Substitutions in a nanobody against a C-type lectin domain

The target is a C-type lectin domain-containing protein from Otophysi.

Target sequence: MSNEKKNWEESRQDCRNKGADLVIINSKEEQEFIGKQLGSSKAWIGLSDGDEEGKWKWVDDTPLTTEFWAKGEPNNVDEEDCAEILSLNGNFWNDHKCSHKEQWICEKRVSQ

Starting nanobody, numbered sequentially along the chain: EVQLVESGGGLVQPGRSLTLSCAASGFTVSTNIMGWYRQAPGKQRELVAAIYGGETRYADSVKGRFTISRDNAKNSIYLQMNSLRPEDTALYYCAALLIESGALVIYWGQGTQVTVSS

Every structure and outcome here comes from a computer prediction of the complex, and nothing is measured in a lab.

What does S101G + I106L, in the binder's CDR3 loop, do to the starting design?

Result: The mutant ranks far better and becomes the template for further substitutions. Binder S101 only grazes target E4 and K18, whereas G101 hydrogen-bonds through its backbone to target S2, and binder G102 and L104 gain backbone bonds to target W104. Glycine's flexibility may let the loop settle along this target strand. Binder L106 keeps the backbone bonds to target C106 and K108 but loses contact with I34. Neither substitution can be credited alone.

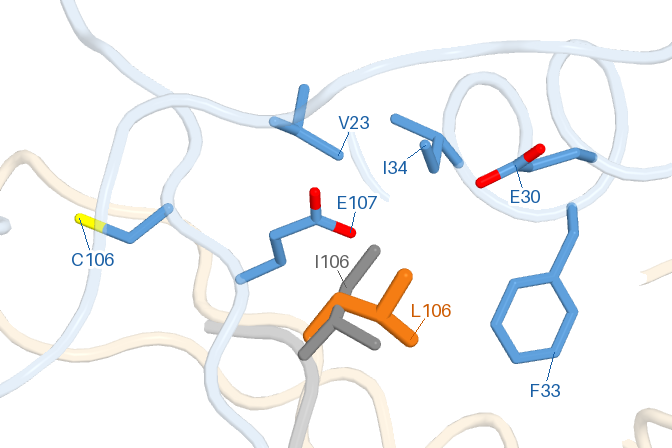
I106L, with the old side chain in gray, the new one in orange and target residues including I34, C106 and E107 in blue. In every panel, a dashed line is a polar contact in that particular model; some don't hold up in repeat predictions, and the text doesn't count them.

How does G35N + Y52F, in CDR1 and CDR2, compare with the template?

Result: It ranks far worse, and the template stays. In the template, binder G35 lies just within reach of target F33, and binder Y52 rests against target K36. Asparagine may crowd a spot where glycine fits, but the mutant cannot be placed reliably, so no contacts confirm this.

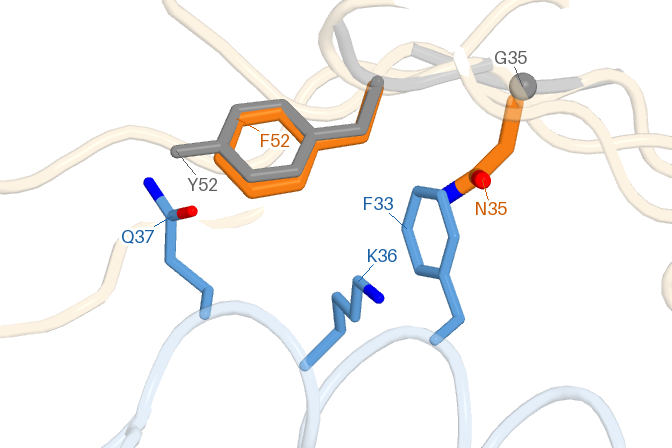
G35N + Y52F laid onto the template's pose, near target F33, K36 and Q37.

What happens when V105L lengthens a CDR3 side chain?

Result: Predicted affinity is lower, so valine stays. Both side chains lie against target C106, and the contacts do not explain the difference. Valine's preference for extended backbone may suit a segment that pairs with a target strand.

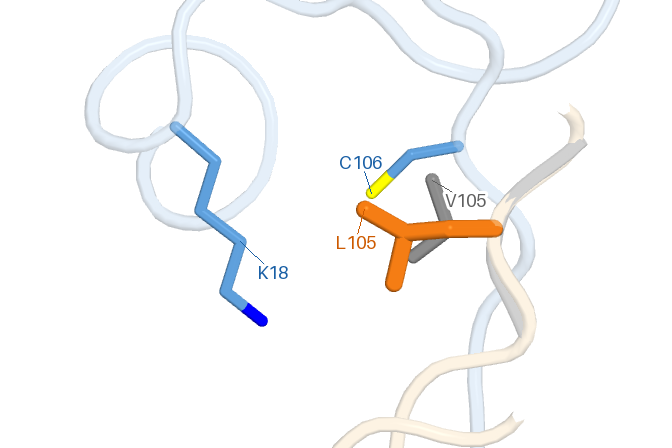
V105L beside target K18 and C106.

What is the effect of A103V + L106T, both in CDR3?

Result: The predicted loss is large, and the pair is dropped. Binder residue 103 moves from target W104 to C106 and E107, while the backbone bonds of binder residue 106 move from target C106 and K108 to K108 and V110. The loop has slid along the target, and binder Y37 and Q44 lose their packing against target E30 and N26. This slip plausibly causes the loss, though either substitution could trigger it.

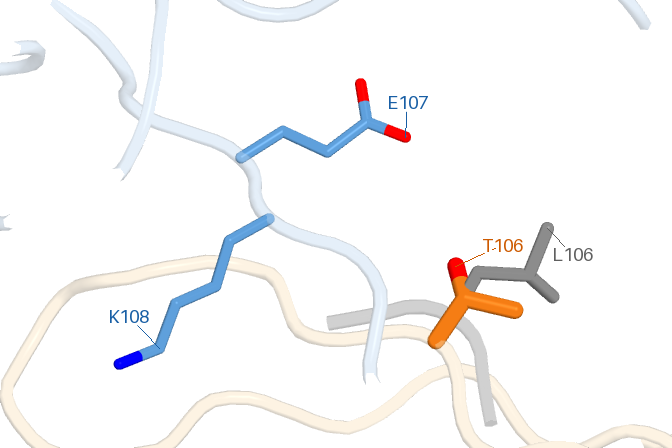
L106T near target E107 and K108, with the old binder laid onto the new pose.

How does CDR3 take L97V + L106K?

Result: The mutant is predicted to impair binding severely and is set aside. Binder L97 reaches F33, I34 and Q37 on a target helix, but of these the shorter valine reaches only F33. In a different pose, binder K106 forms a salt bridge with target E30 while approaching the positive target R109. Reduced packing and an awkwardly placed charge could both contribute.

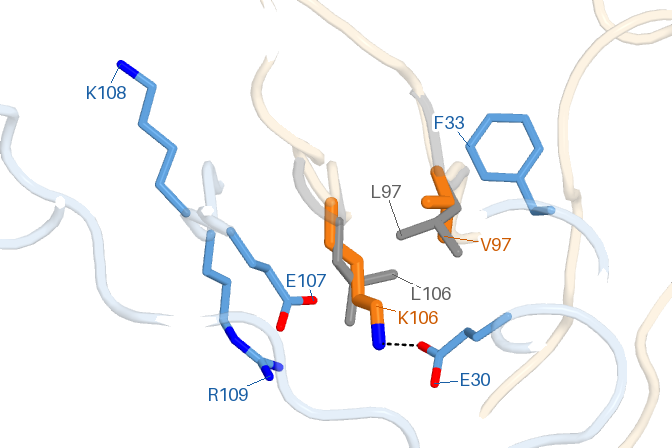
L97V + L106K near target E30, F33 and R109, with the old binder laid onto the new pose.

What follows from I33V + G102H, in CDR1 and CDR3?

Result: It ranks worse and is not kept. Binder V33 holds on to target F33 and Q37 but loses K36. Binder H102 hydrogen-bonds to target S2 and E4 and lies against W104, yet lacks glycine's backbone bond to W104. Binder G101 also loses its bonds to target S2. The new contacts may not repay the lost backbone pairing.

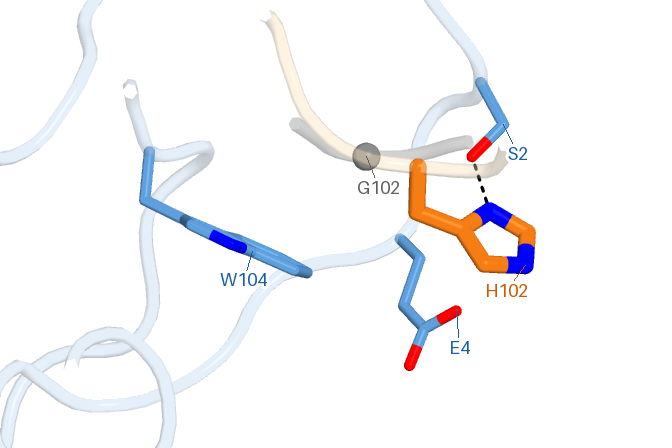
G102H with target S2, E4 and W104.

What does L106R do on its own?

Result: Predicted affinity is far lower, and leucine remains. Binder L106 lies against target E107 and pairs its backbone with target C106 and K108. The arginine mutant has no dependable pose. A long, charged side chain probably fits poorly in this partly nonpolar spot between target strand and helix.

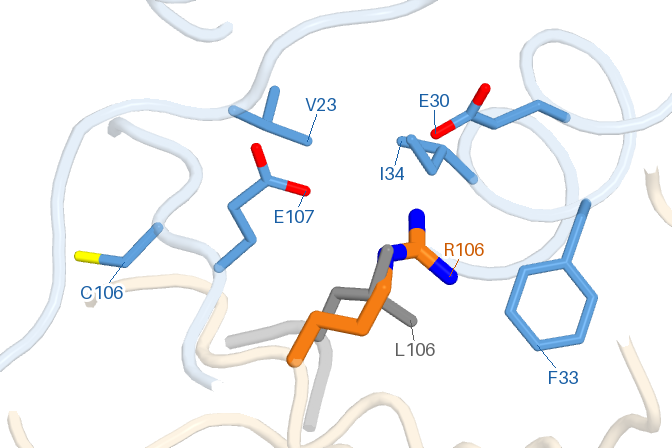
L106R laid onto the template's pose, among target V23, E30, I34 and E107.

Where does L106I + Y107T rank?

Result: It ranks worse than the template, which is retained. Binder I106 regains contact with target I34, and binder T107 touches target K108 and V110 as tyrosine does. The loop rearranges its bonds, however. Binder G101 lets go of target S2, and binder G102 trades its backbone pairing with target W104 for S2. A new salt bridge from binder E100 to target K108 apparently does not compensate.

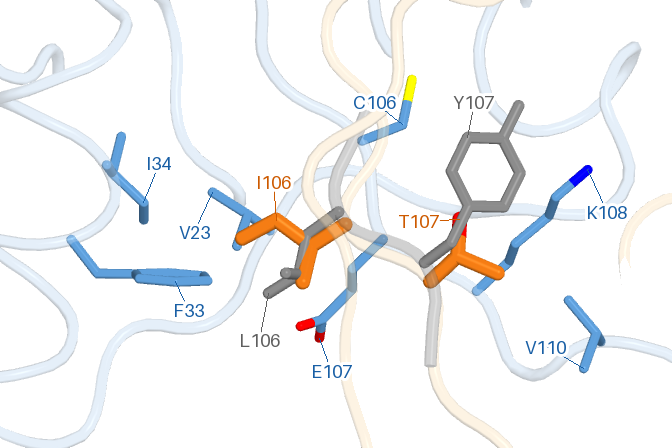
L106I + Y107T with target I34, E107, K108 and V110.

What comes of Y52N + R57D in CDR2?

Result: The pair is predicted to improve binding and joins the template. Binder R57 forms a salt bridge with target E32 but sits near the like-charged target K36. Binder D57 instead pairs with that lysine, which loses its bridge to binder E55. Binder N52 gives up tyrosine's contact with target K36 and finds no lasting partner. Turning repulsion into attraction is a likely explanation, although the substitutions are not tested separately.

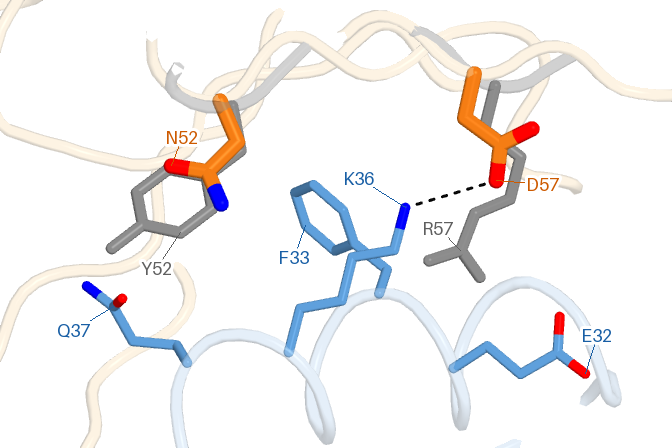
Y52N + R57D with target E32, F33, K36 and Q37.

How does L106R fare on this template?

Result: It again ranks far worse and is discarded. As before, the binder cannot be positioned with confidence. The altered CDR2 evidently does not offset the cost of replacing leucine beside the target strand.

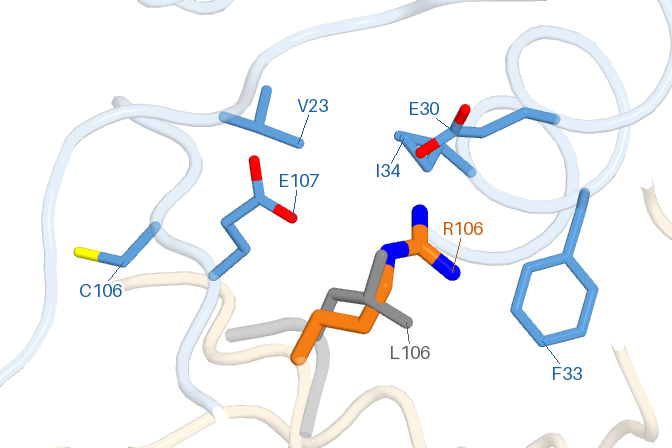
L106R laid onto the template's pose, near target F33, I34, C106 and E107.

What if N52Y + A103V restores the CDR2 tyrosine and enlarges a CDR3 alanine?

Result: There is a large predicted loss, so neither is adopted. Binder residue 52 has no stable contact in either form, and binder V103 touches target W104 as alanine does. Nearby, binder L97 loses its backbone hydrogen bond to target Q37, and binder I99 loses its packing there. Valine's branching may disturb the loop, but tyrosine's share is unknown.

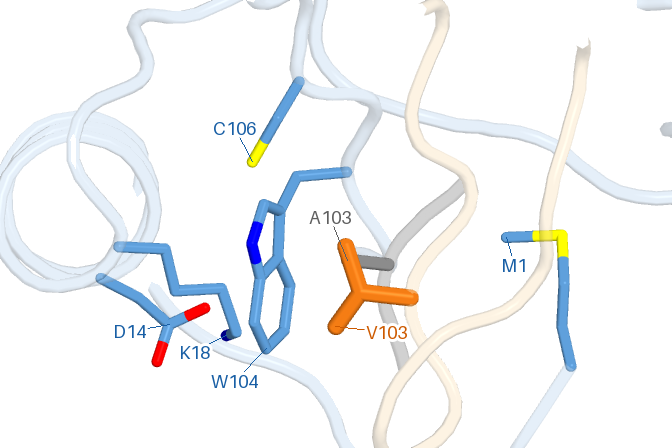
A103V with target M1, D14, K18, W104 and C106.

What do two CDR3 arginines, G101R + L106R, bring?

Result: Predicted affinity falls sharply, and the template is unchanged. Binder R101 loses glycine's backbone bonds to target S2. The binder docks differently, with its R106 forming salt bridges to target E30 and E107 and backbone bonds to target K108 and V110. Attractive charge pairs seem a poor exchange for the original strand alignment.

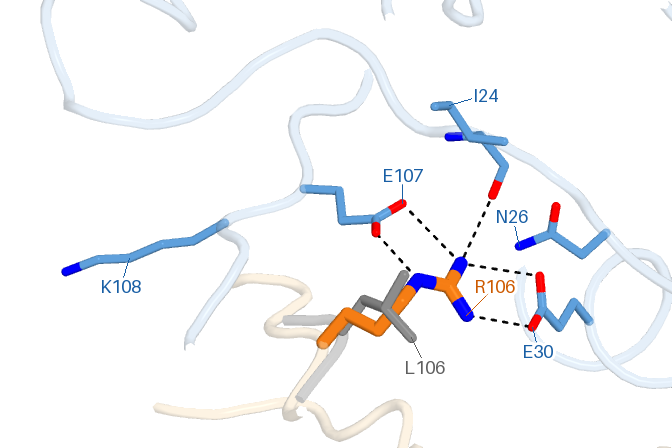
L106R near target I24, E30, E107 and K108, with the old binder laid onto the new pose.

What does G102M change?

Result: The mutant ranks about the same, and glycine stays. Binder M102 makes backbone bonds to target S2 and W104 and adds packing against target N3, E4, Q103 and W104. Meanwhile, binder I99 loses target M1, and binder G101 loses its backbone pairing with target S2. These changes may cancel. Unlike the earlier histidine, methionine preserves the backbone bond to target W104, which may matter more than size here.

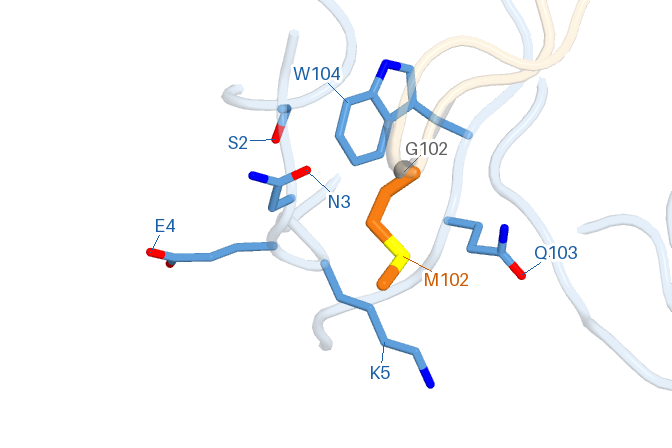
G102M with target S2, N3, E4, Q103 and W104.

How does I33V behave by itself?

Result: It gives a predicted gain and is carried forward. Binder V33 touches target F33, K36 and Q37, just as isoleucine does. Around it, binder N32 gains a hydrogen bond to target Q37, and binder A95 meets target F33. The smaller side chain may let the helix sit closer. This also casts suspicion on histidine in I33V + G102H, though that mutant has a different template.

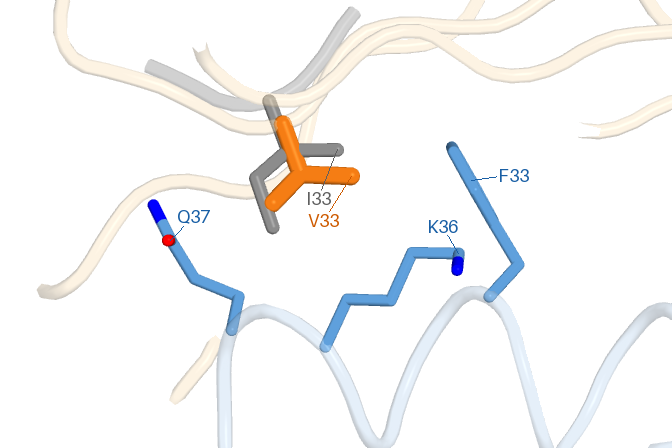
I33V against target F33, K36 and Q37.

What is the outcome of A50Q + E100W, in CDR2 and CDR3?

Result: It ranks far worse and is left behind. Binder Q50 still touches target F33, and binder W100 rests on target K18, which glutamate only brushes. However, binder N32 and Y37 lose their hydrogen bonds to target Q37 and E30, and binder V33 loses target K36. Glutamine may wedge the binder away from the helix, although tryptophan could also be responsible.

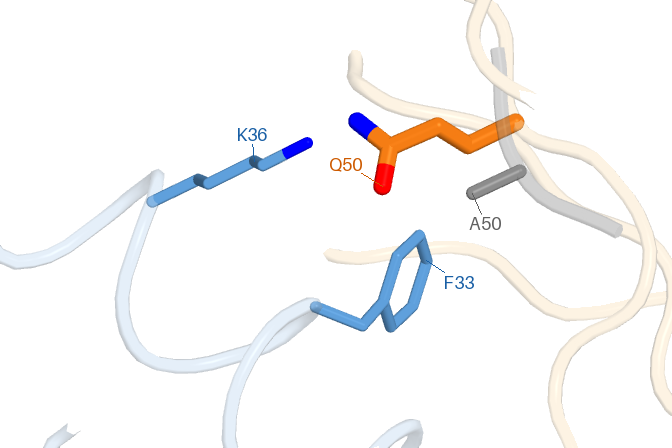
A50Q beside target F33 and K36.

How does CDR1 respond to V33L + M34T?

Result: The pair is predicted to impair binding and is not taken up. Binder L33 keeps target F33 and Q37 but loses K36, while binder residue 34 hardly reaches the target in either form. Binder N32 loses its bond to target Q37, and binder Y37 and A95 lose target F33. Leucine may hold the helix farther off, or threonine may alter the nanobody's own core packing.

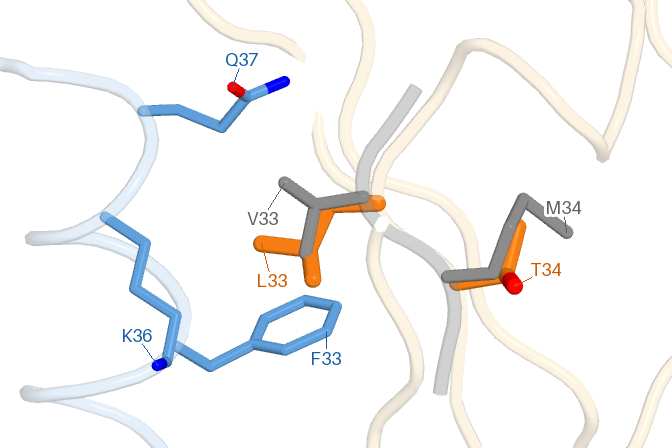
V33L + M34T with target F33, K36 and Q37.

And what about V33L + A103V?

Result: Predicted affinity is much lower, and the template stands. The same helix contacts disappear as in the previous mutant. Binder V103 still touches target W104, so the contacts do not account for the steeper fall. Every mutant containing A103V ranks far worse, which suggests valine is unwelcome there, though it is never tested alone.

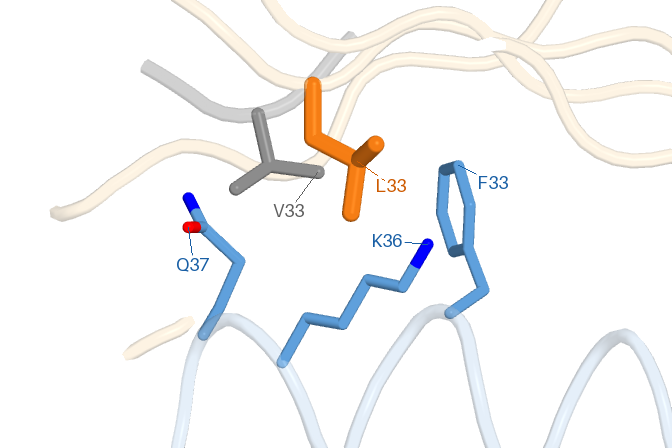
V33L against target F33, K36 and Q37.

The best design overall carries I33V + Y52N + R57D + S101G + I106L. It ranks far better than the start, and its interface is predicted with confidence.

Its sequence: EVQLVESGGGLVQPGRSLTLSCAASGFTVSTNVMGWYRQAPGKQRELVAAINGGETDYADSVKGRFTISRDNAKNSIYLQMNSLRPEDTALYYCAALLIEGGALVLYWGQGTQVTVSS

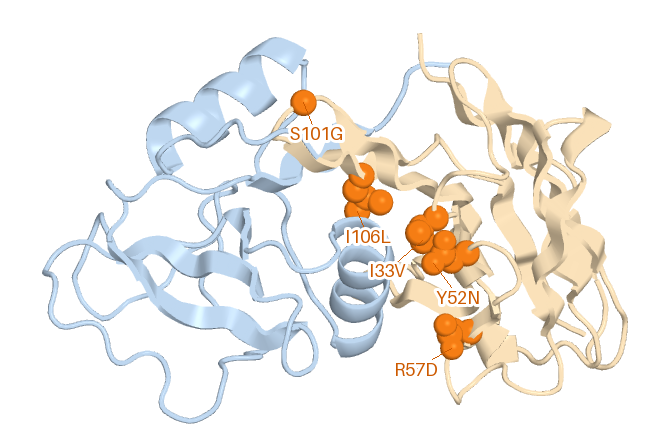
The whole complex, with the target in pale blue, the binder in pale orange and the side chains that differ from the start as orange spheres.

The predictions favor a binder whose backbone pairs with the target from W104 to V110, using binder G102, L104, L106 and W108. Along this part of the binder, the preferred combination is glycine at 101, alanine at 103, valine at 105, leucine at 106 and tyrosine at 107, while position 102 also tolerates methionine.

They also favor compact, largely nonpolar packing around target F33, supplied by binder V33, Y37, L47, A50, A95 and L97. Complementary charges border this patch, with binder D57 facing target K36 and binder R45 facing target E30 and E107.

The clearest thing to avoid is a positive charge at binder position 106, even when it offers a salt bridge. Leucine at binder position 105 is also disfavored. On the weaker evidence of paired substitutions, so are larger side chains at binder positions 35, 50 and 103, leucine at 33, and changes that slide CDR3 out of step with the target strand.